# Nanobody mutations against an EthD domain-containing protein

Target, an EthD domain-containing protein: MYKVMAFLARKPGISREEFRAYYEGQHAPLVGRLAPKMSAYRRNFLNFDEPFKRDDDQIGFDVVTEMEFEDRAACERWFNAFRDPAVFEQVAEDEKKFLDPTRVMVCAVEVEQSQ

Starting nanobody, numbered sequentially along the chain: QVQLQESGGGLVQPGGSLRLSCAASGSVDNINSMGWYRQPPGKQREWVATIDKDGYTAYADSVKGRFAISRDNAKNTVYLQMNDLKPEDTAVYYCNANDDDDESWGQGTQVTVSS

In silico complex, binder last:
């Protein structure tokens, strides 16, 4: 299993509710149509109203998106789909409608868990 | 498997109103969001509006303030109230539903705005 996480912030001027509805209703389905299937594609929208919030918290993201692949080769094939300009341009244009482009962080993660 | 049935399309004059309906049946318990897309003559299908399972909504900029999406959970039906219709709103309107695994689409209903 190979896992990548994306840390994304909403476009200035839209609410968290509008951001979530757009991501789930338009953007995530668009990605599913244009790129190979992932083993898991999870959008974890941050809930700032829960009791874990500290008074001085400065979280710069609205969602943590998990992308899971069978292996590294599957991940590479997924990202290689975006070498096609037609795929890349459609996804990039859609991101402009709901994301803040200055707050995009993507990295692979090493998962450790207790049994 | 989700089946979607649209209704309510027709011919209307500029400035008029229509209400579209989309009834969902089959495996409806896993629907994360429902929404509307439209395909204008000679153009690609474009997103119009989404309502998620918690009732949060998002709209394309071209329809904000004129269109309102709503849901009747008891009937598994989503509505699109279209007000102040313009000739550029002429399109085939498609209902869409997203679940954990797949997208589902209706057959489409024609909306024509003509003087």
């Amino acid at each position: 299993m190979y896992k990548v996480m994306a840390f994304l912030a909403r476009k200035p001027g839209i609410s968290r509710e509008e951001f979530r509805a757009y991501y789930e209703g338009q953007h995530a389905p668009l990605v599913g149509r244009l790129a190979p299937k992932m083993s898991a594609y999870r959008r974890n929208f941050l809930n700032f109203d829960e009791p874990f919030k500290r008074d001085d918290d400065q979280i710069g993201f609205d969602v943590v998106t998990e992308m899971e692949f069978e292996d590294r080769a599957a991940c590479e094939r997924w990202f290689n789909a975006f070498r096609d300009p037609a795929v890349f341009e459609q996804v990039a244009e859609d991101e402009k409608k709901f994301l803040d482009p200055t707050r995009v962080m993507v990295c692979a993660v090493e998962v450790e868990q207790s049994q | 498997q989700v089946q979607l049935q649209e209704s309510g399309g027709g011919l209307v004059q500029p400035g008029g109103s229509l209400r579209l309906s989309c009834a969902a049946s089959g495996s409806v318990d896993n629907i994360n969001s429902m929404g509307w897309y439209r395909q204008p003559p000679g153009k690609q299908r474009e997103w119009v509006a989404t309502i998620d399972k918690d009732g949060y909504t998002a709209y394309a900029d071209s329809v904000k303030g004129r269109f309102a999406i709503s849901r009747d959970n008891a009937k598994n039906t989503v509505y699109l109230q279209m007000n102040d219709l313009k000739p550029e709103d002429t399109a085939v309107y498609y209902c869409n539903a997203n679940d954990d695994d797949d997208e589902s689409w209706g057959q489409g209903t024609q909306v024509t705005v003509s003087s």

All structures and binding outcomes here are predictions from modeling the interface, and none was measured.

1. Y56F, in the nanobody's CDR2, was predicted to be advantageous. Tyr56 had rested against target Glu17 and Arg20, and phenylalanine kept both contacts. The ring, which can lie along the hydrocarbon portions of these charged side chains, apparently sufficed, and removing the hydroxyl may have made it easier to bury. The mutation entered the parent sequence.

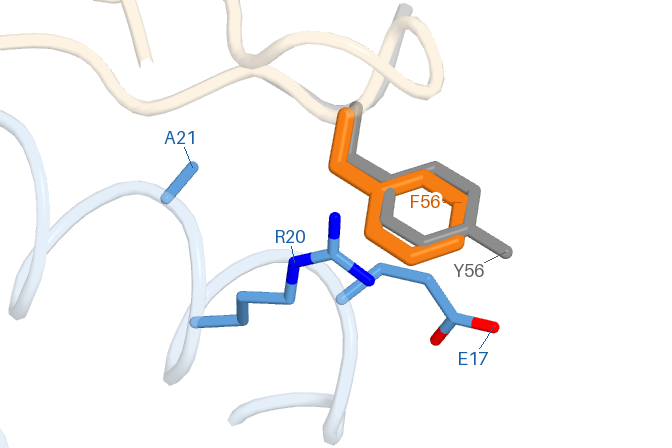
Y56F with target Glu17, Arg20 and Ala21; close-ups show the old side chain in gray, the new one in orange and target residues in blue. Here and below, any dashes link polar atoms that lie close in one sampled model; the text counts only contacts that most of the models share.

2. S33E, in CDR1, was strongly disfavored by the calculation. Ser33 had only grazed target Glu24 and Gly25, and with glutamate the nanobody could not be placed reliably. A longer, negatively charged side chain probably fitted badly so close to the target helix and its acidic Glu24.

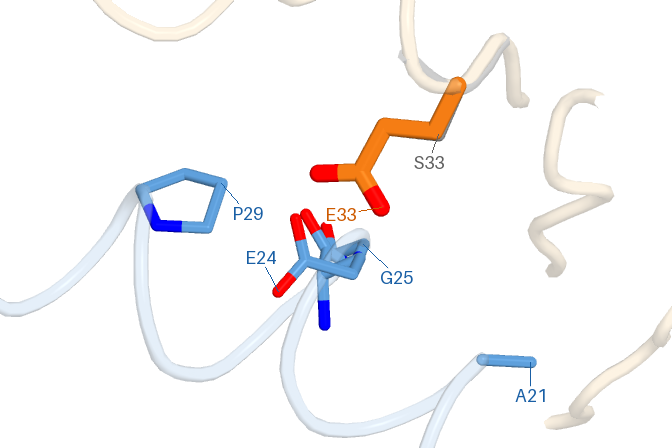
S33E superimposed on the parent pose, with target Ala21, Glu24, Gly25 and Pro29.

3. T50R, in CDR2, gave a much poorer predicted binder. Thr50 had sat against target Gly25, where the absence of a side chain lets a partner come close to the helix backbone. No dependable complex emerged for the variant, which suggested that this spot could not accommodate a long, charged arginine.

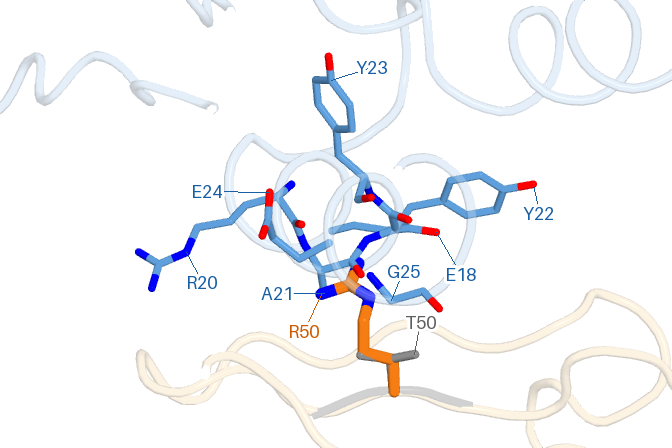
T50R overlaid on the parent pose, with target Glu18 and Arg20 through Gly25.

4. D54K and T57A, both in CDR2, were together predicted to be severely damaging. Asp54 had formed a salt bridge with target Arg20, while Thr57 had made only glancing contact with target Glu18 and Ala21. The variant reversed a charge and trimmed a branched polar side chain, and its binding mode was uncertain. This comparison alone could not assign the loss to either mutation.

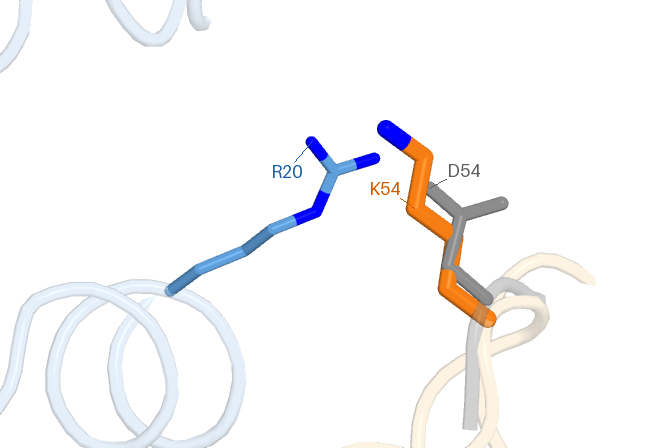
The D54K mutation of this pair, beside target Arg20.

5. The calculation heavily disfavored K53G, also in CDR2. Lys53 had just reached target Arg20, so removing it might have relieved repulsion between like charges, yet no reliable pose was found. That marginal contact did not explain the result. Glycine may have made the loop too flexible to hold its neighbors in place.

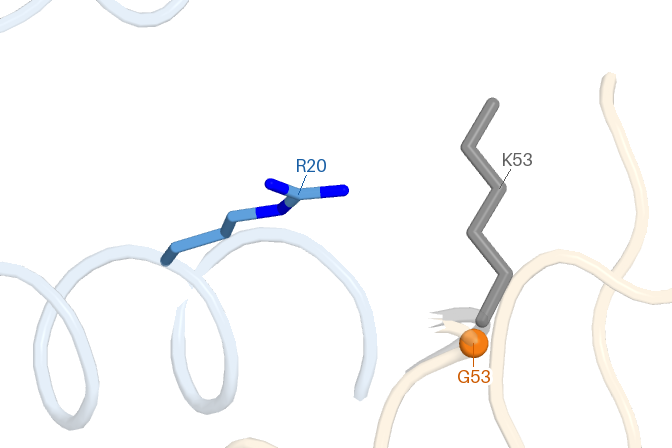
K53G and target Arg20.

6. With S33Q, the nanobody became a far poorer predicted binder. The light contact of Ser33 with target Glu24 and Gly25 gave way to an unresolved binding mode. Glutamine is about as large as glutamate but neutral, so their shared outcome pointed to size, more than charge, as the likely problem.

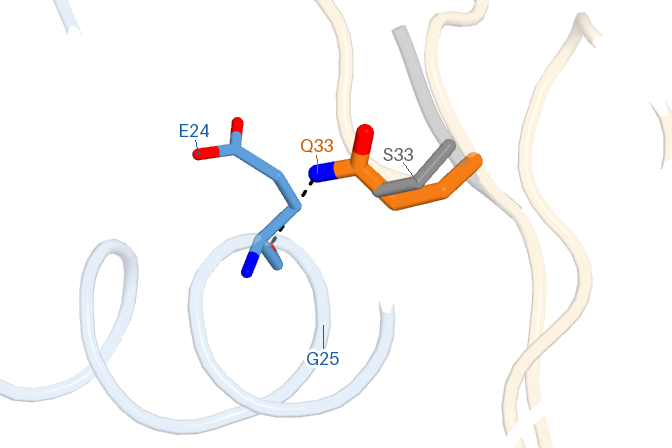
S33Q beside target Glu24 and Gly25.

7. D54K on its own was favored by the calculation and joined Y56F in the parent sequence. The salt bridge to target Arg20 was lost, and Lys54 lay against that arginine despite their like charges. Elsewhere, nanobody Asp52 gained packing against Arg20, while Ser33 settled against target Glu24 and hydrogen bonded to its backbone. These gains may have outweighed the electrostatic cost. The loss in variant 4 therefore seemed to come from T57A or from the combination.

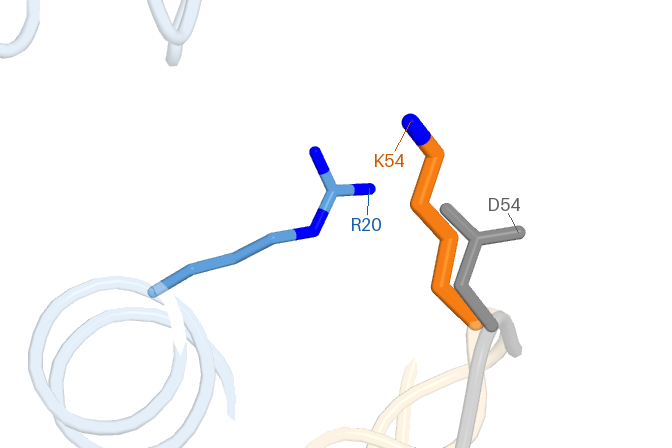
D54K as a single mutation, with target Arg20.

8. Combining T57L and A58V in CDR2 was predicted to be highly damaging. Leu57 stayed at the fringe of the interface, as threonine had. Val58 kept the alanine's contacts with target Ala21 and Tyr22 and added Glu18. Nanobody Tyr37 gained packing against target Gln26, but Asp52 shifted its packing from target Arg20 to Ala21, and Ser33 no longer pressed against target Glu24. The extra hydrophobic bulk may have nudged the nanobody into a worse fit, although neither mutation was tested separately.

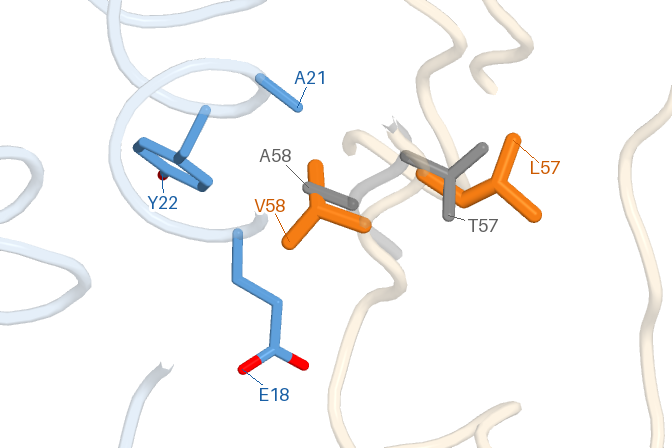
T57L and A58V with target Glu18, Ala21 and Tyr22.

9. N32D, in CDR1, produced a much poorer predicted binder. Asn32 had brushed target Glu24 and Arg43, whereas aspartate made no consistent contact. Nanobody Ser33 lost both its hydrogen bond and its packing with Glu24, and Asp52 lost its packing with target Arg20, undoing the gains that had accompanied D54K. A negative charge on a short side chain near Glu24 may have displaced the loop.

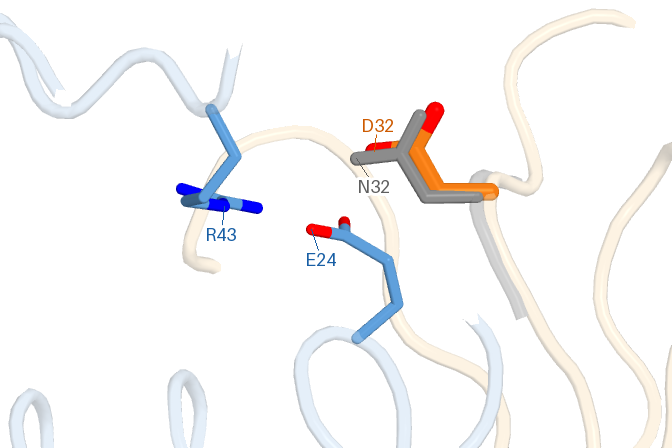
N32D with target Glu24 and Arg43.

10. A58G was sharply disfavored. The methyl group of Ala58 had nestled against target Ala21 and Tyr22, and without it the calculation found no convincing arrangement of the two proteins. Glycine removes a small hydrophobic contact and loosens the backbone, and either effect could have contributed.

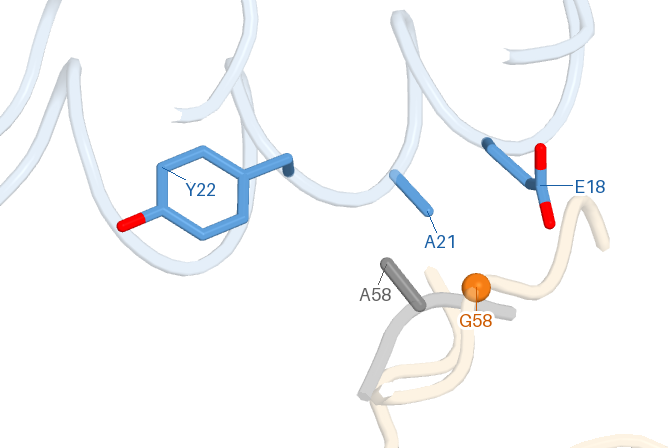
A58G near target Glu18, Ala21 and Tyr22.

11. T50I was predicted to do severe damage. Threonine had fitted against target Gly25, but the isoleucine variant had no trustworthy pose. Isoleucine keeps the branching of threonine while replacing its hydroxyl with a larger, nonpolar group. Taken with T50R, this suggested that the position needed a compact side chain, possibly one with a hydroxyl.

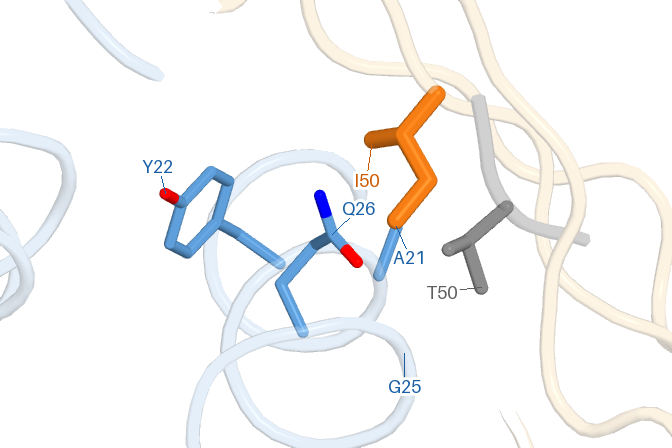
T50I with target Ala21, Tyr22, Gly25 and Gln26.

12. The N32S variant was a poorer predicted binder, though by less than N32D. Ser32 remained in faint contact with target Glu24 but no longer reached Arg43, and neighboring nanobody Ser33 lost its packing against Glu24. The shorter neutral side chain perhaps supported this CDR1 arrangement less well than asparagine.

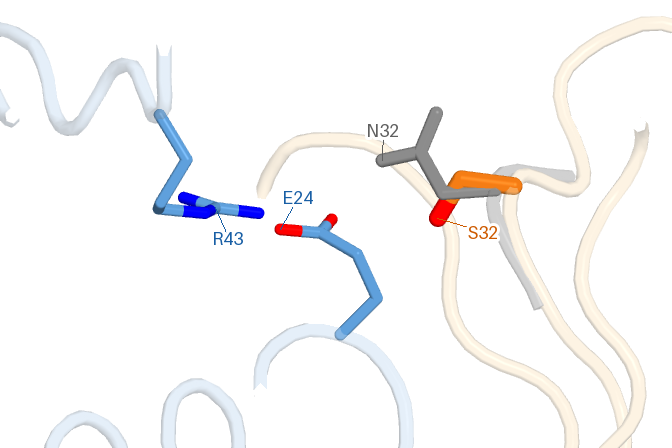
N32S alongside target Glu24 and Arg43.

13. The calculation strongly disfavored the CDR2 pair D52L and A58W. Asp52 had lain against target Arg20 and formed a salt bridge with it, and Ala58 had fitted against target Ala21 and Tyr22. The variant could not be positioned with confidence. Leucine cannot form that salt bridge, and tryptophan was probably too large for the space alanine had occupied, but their effects could not be separated.

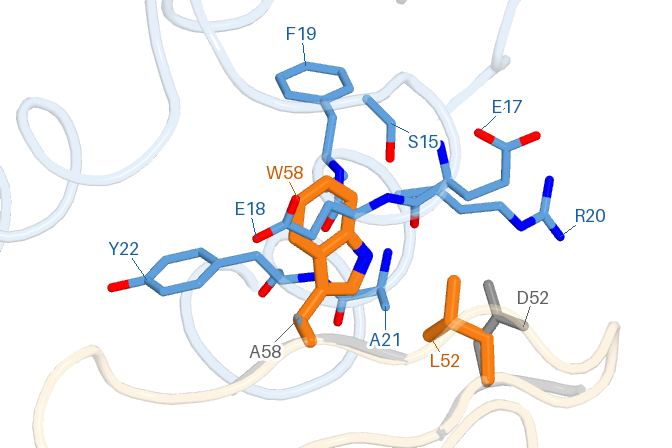
D52L and A58W superimposed on the parent pose, with target Ser15 and Glu17 through Tyr22.

14. E103R, in CDR3, made for a far poorer predicted binder. Glu103 had leaned on target Pro29 and Arg33, forming a salt bridge with the latter. Arginine would turn that attraction into repulsion, a plausible reason why no reliable complex was obtained. Charge reversal beside a target arginine thus fared very differently here than at nanobody position 54.

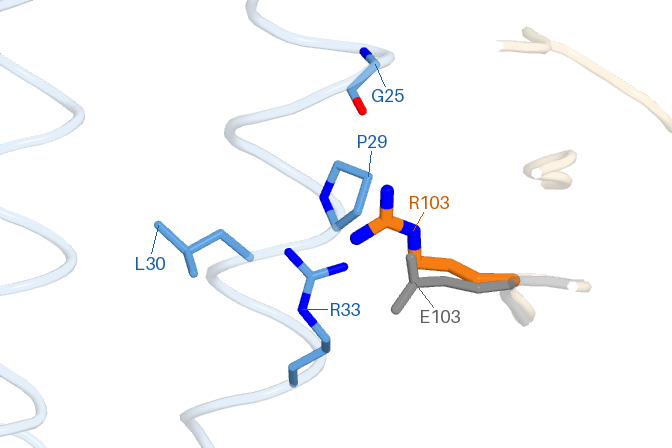
E103R overlaid on the parent pose, with target Gly25, Pro29, Leu30 and Arg33.

15. N32E and S33G, made together in CDR1, were predicted to be advantageous, and both passed into the parent sequence. The pose shifted. Where Asn32 had skimmed target Glu24 and Arg43, Glu32 lay against Pro29. Gly33 gave up the serine's hydrogen bond and packing with Glu24 and only brushed target Gly25. Nanobody Thr50 gained packing and a hydrogen bond with target Gln26, and framework Trp47 exchanged its contact with Gln26 for one with target Lys97. Framework Tyr37 lost its hydrogen bond to the Gly25 backbone, and Asp52 its packing with target Arg20. Glycine may have made room for the new orientation while the longer glutamate reached the proline, but neither mutation could be credited alone.

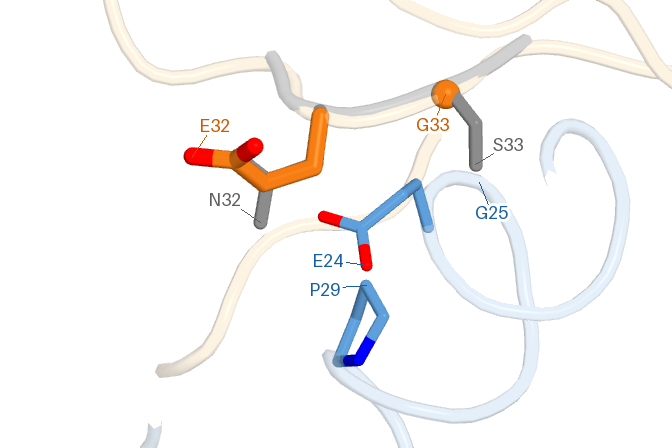
N32E and S33G with target Glu24, Gly25 and Pro29, the previous nanobody superimposed on the new pose.

16. D102E, in CDR3, was predicted to be tolerated, with essentially no change, and the parent sequence kept Asp102. Both acids made only marginal contact with target Arg33. An extra methylene group preserved the charge and added no interaction, consistent with a position at the edge of the interface.

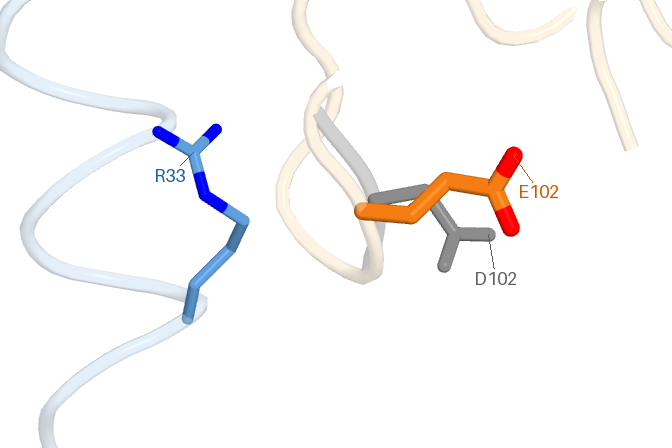
D102E beside target Arg33.

17. D100F, also in CDR3, yielded a better predicted binder and was retained. Asp100 had made hydrogen bonds involving the backbone with target Arg33 and Lys37. Phe100 instead rested against target Ala28, Pro29 and Tyr41, a largely nonpolar patch well suited to an aromatic ring. Covering it probably outweighed both the lost hydrogen bonds and a new close approach between the negative charges of nanobody Glu32 and target Glu24.

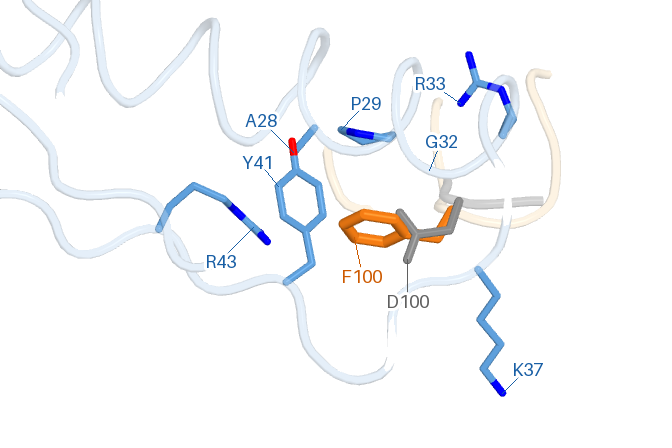
D100F with target Ala28, Pro29, Gly32, Arg33, Lys37, Tyr41 and Arg43.

Variant 17 was the best design overall and a far better predicted binder than the starting nanobody, with a confidently modeled interface. It carried N32E, S33G, D54K, Y56F and D100F.

Final sequence: QVQLQESGGGLVQPGGSLRLSCAASGSVDNIEGMGWYRQPPGKQREWVATIDKKGFTAYADSVKGRFAISRDNAKNTVYLQMNDLKPEDTAVYYCNANDFDDESWGQGTQVTVSS

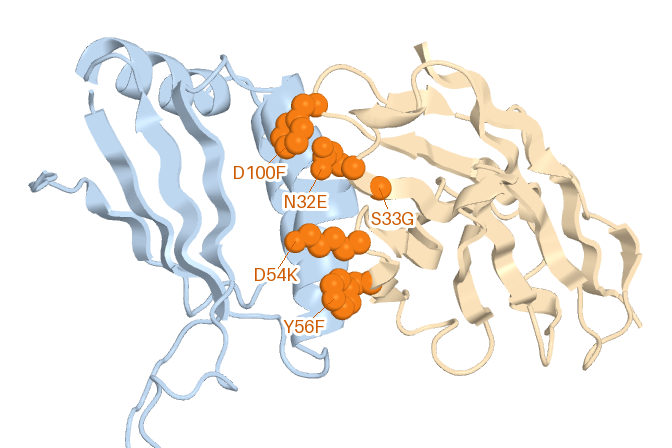
The whole final complex, with the target in pale blue, the nanobody in pale orange and the side chains that differ from the start as orange spheres.

Against this target, the predictions favored aromatic side chains on the exposed helical surface and small residues where the nanobody came closest to it. In the final model, nanobody Phe56 covered target Glu17, Arg20 and Ala21, Trp47 met target Tyr22 and Lys97, and Phe100 occupied the target patch of Ala28, Pro29 and Tyr41. Threonine was preferred at nanobody position 50, over target Gly25, and alanine at position 58. Position 33 did best when small, with glycine favored in the company of Glu32.

The favored design also supplied polar partners around that packing. Nanobody Tyr37, Thr50 and Asn98 hydrogen bonded to target Gln26. Target Arg33 was held by hydrogen bonds from nanobody Asn98 and the Asp99 backbone, and by a salt bridge from Glu103, where an acid was much preferred to arginine. Framework Asp61 and Lys64 paired with target Lys11 and Glu18, respectively, although neither was varied.

The calculations argued against long side chains at nanobody position 33, bulk at 50, glycine at 53 or 58, aspartate or serine at 32, and a positive charge at 103. Replacing Asp52 or Thr57, or enlarging Ala58, was also disfavored, but was tested only in pairs. Charge matching alone was an incomplete guide: beside target Arg20, the predictions preferred lysine to aspartate at position 54, apparently because the surrounding residues fitted more closely.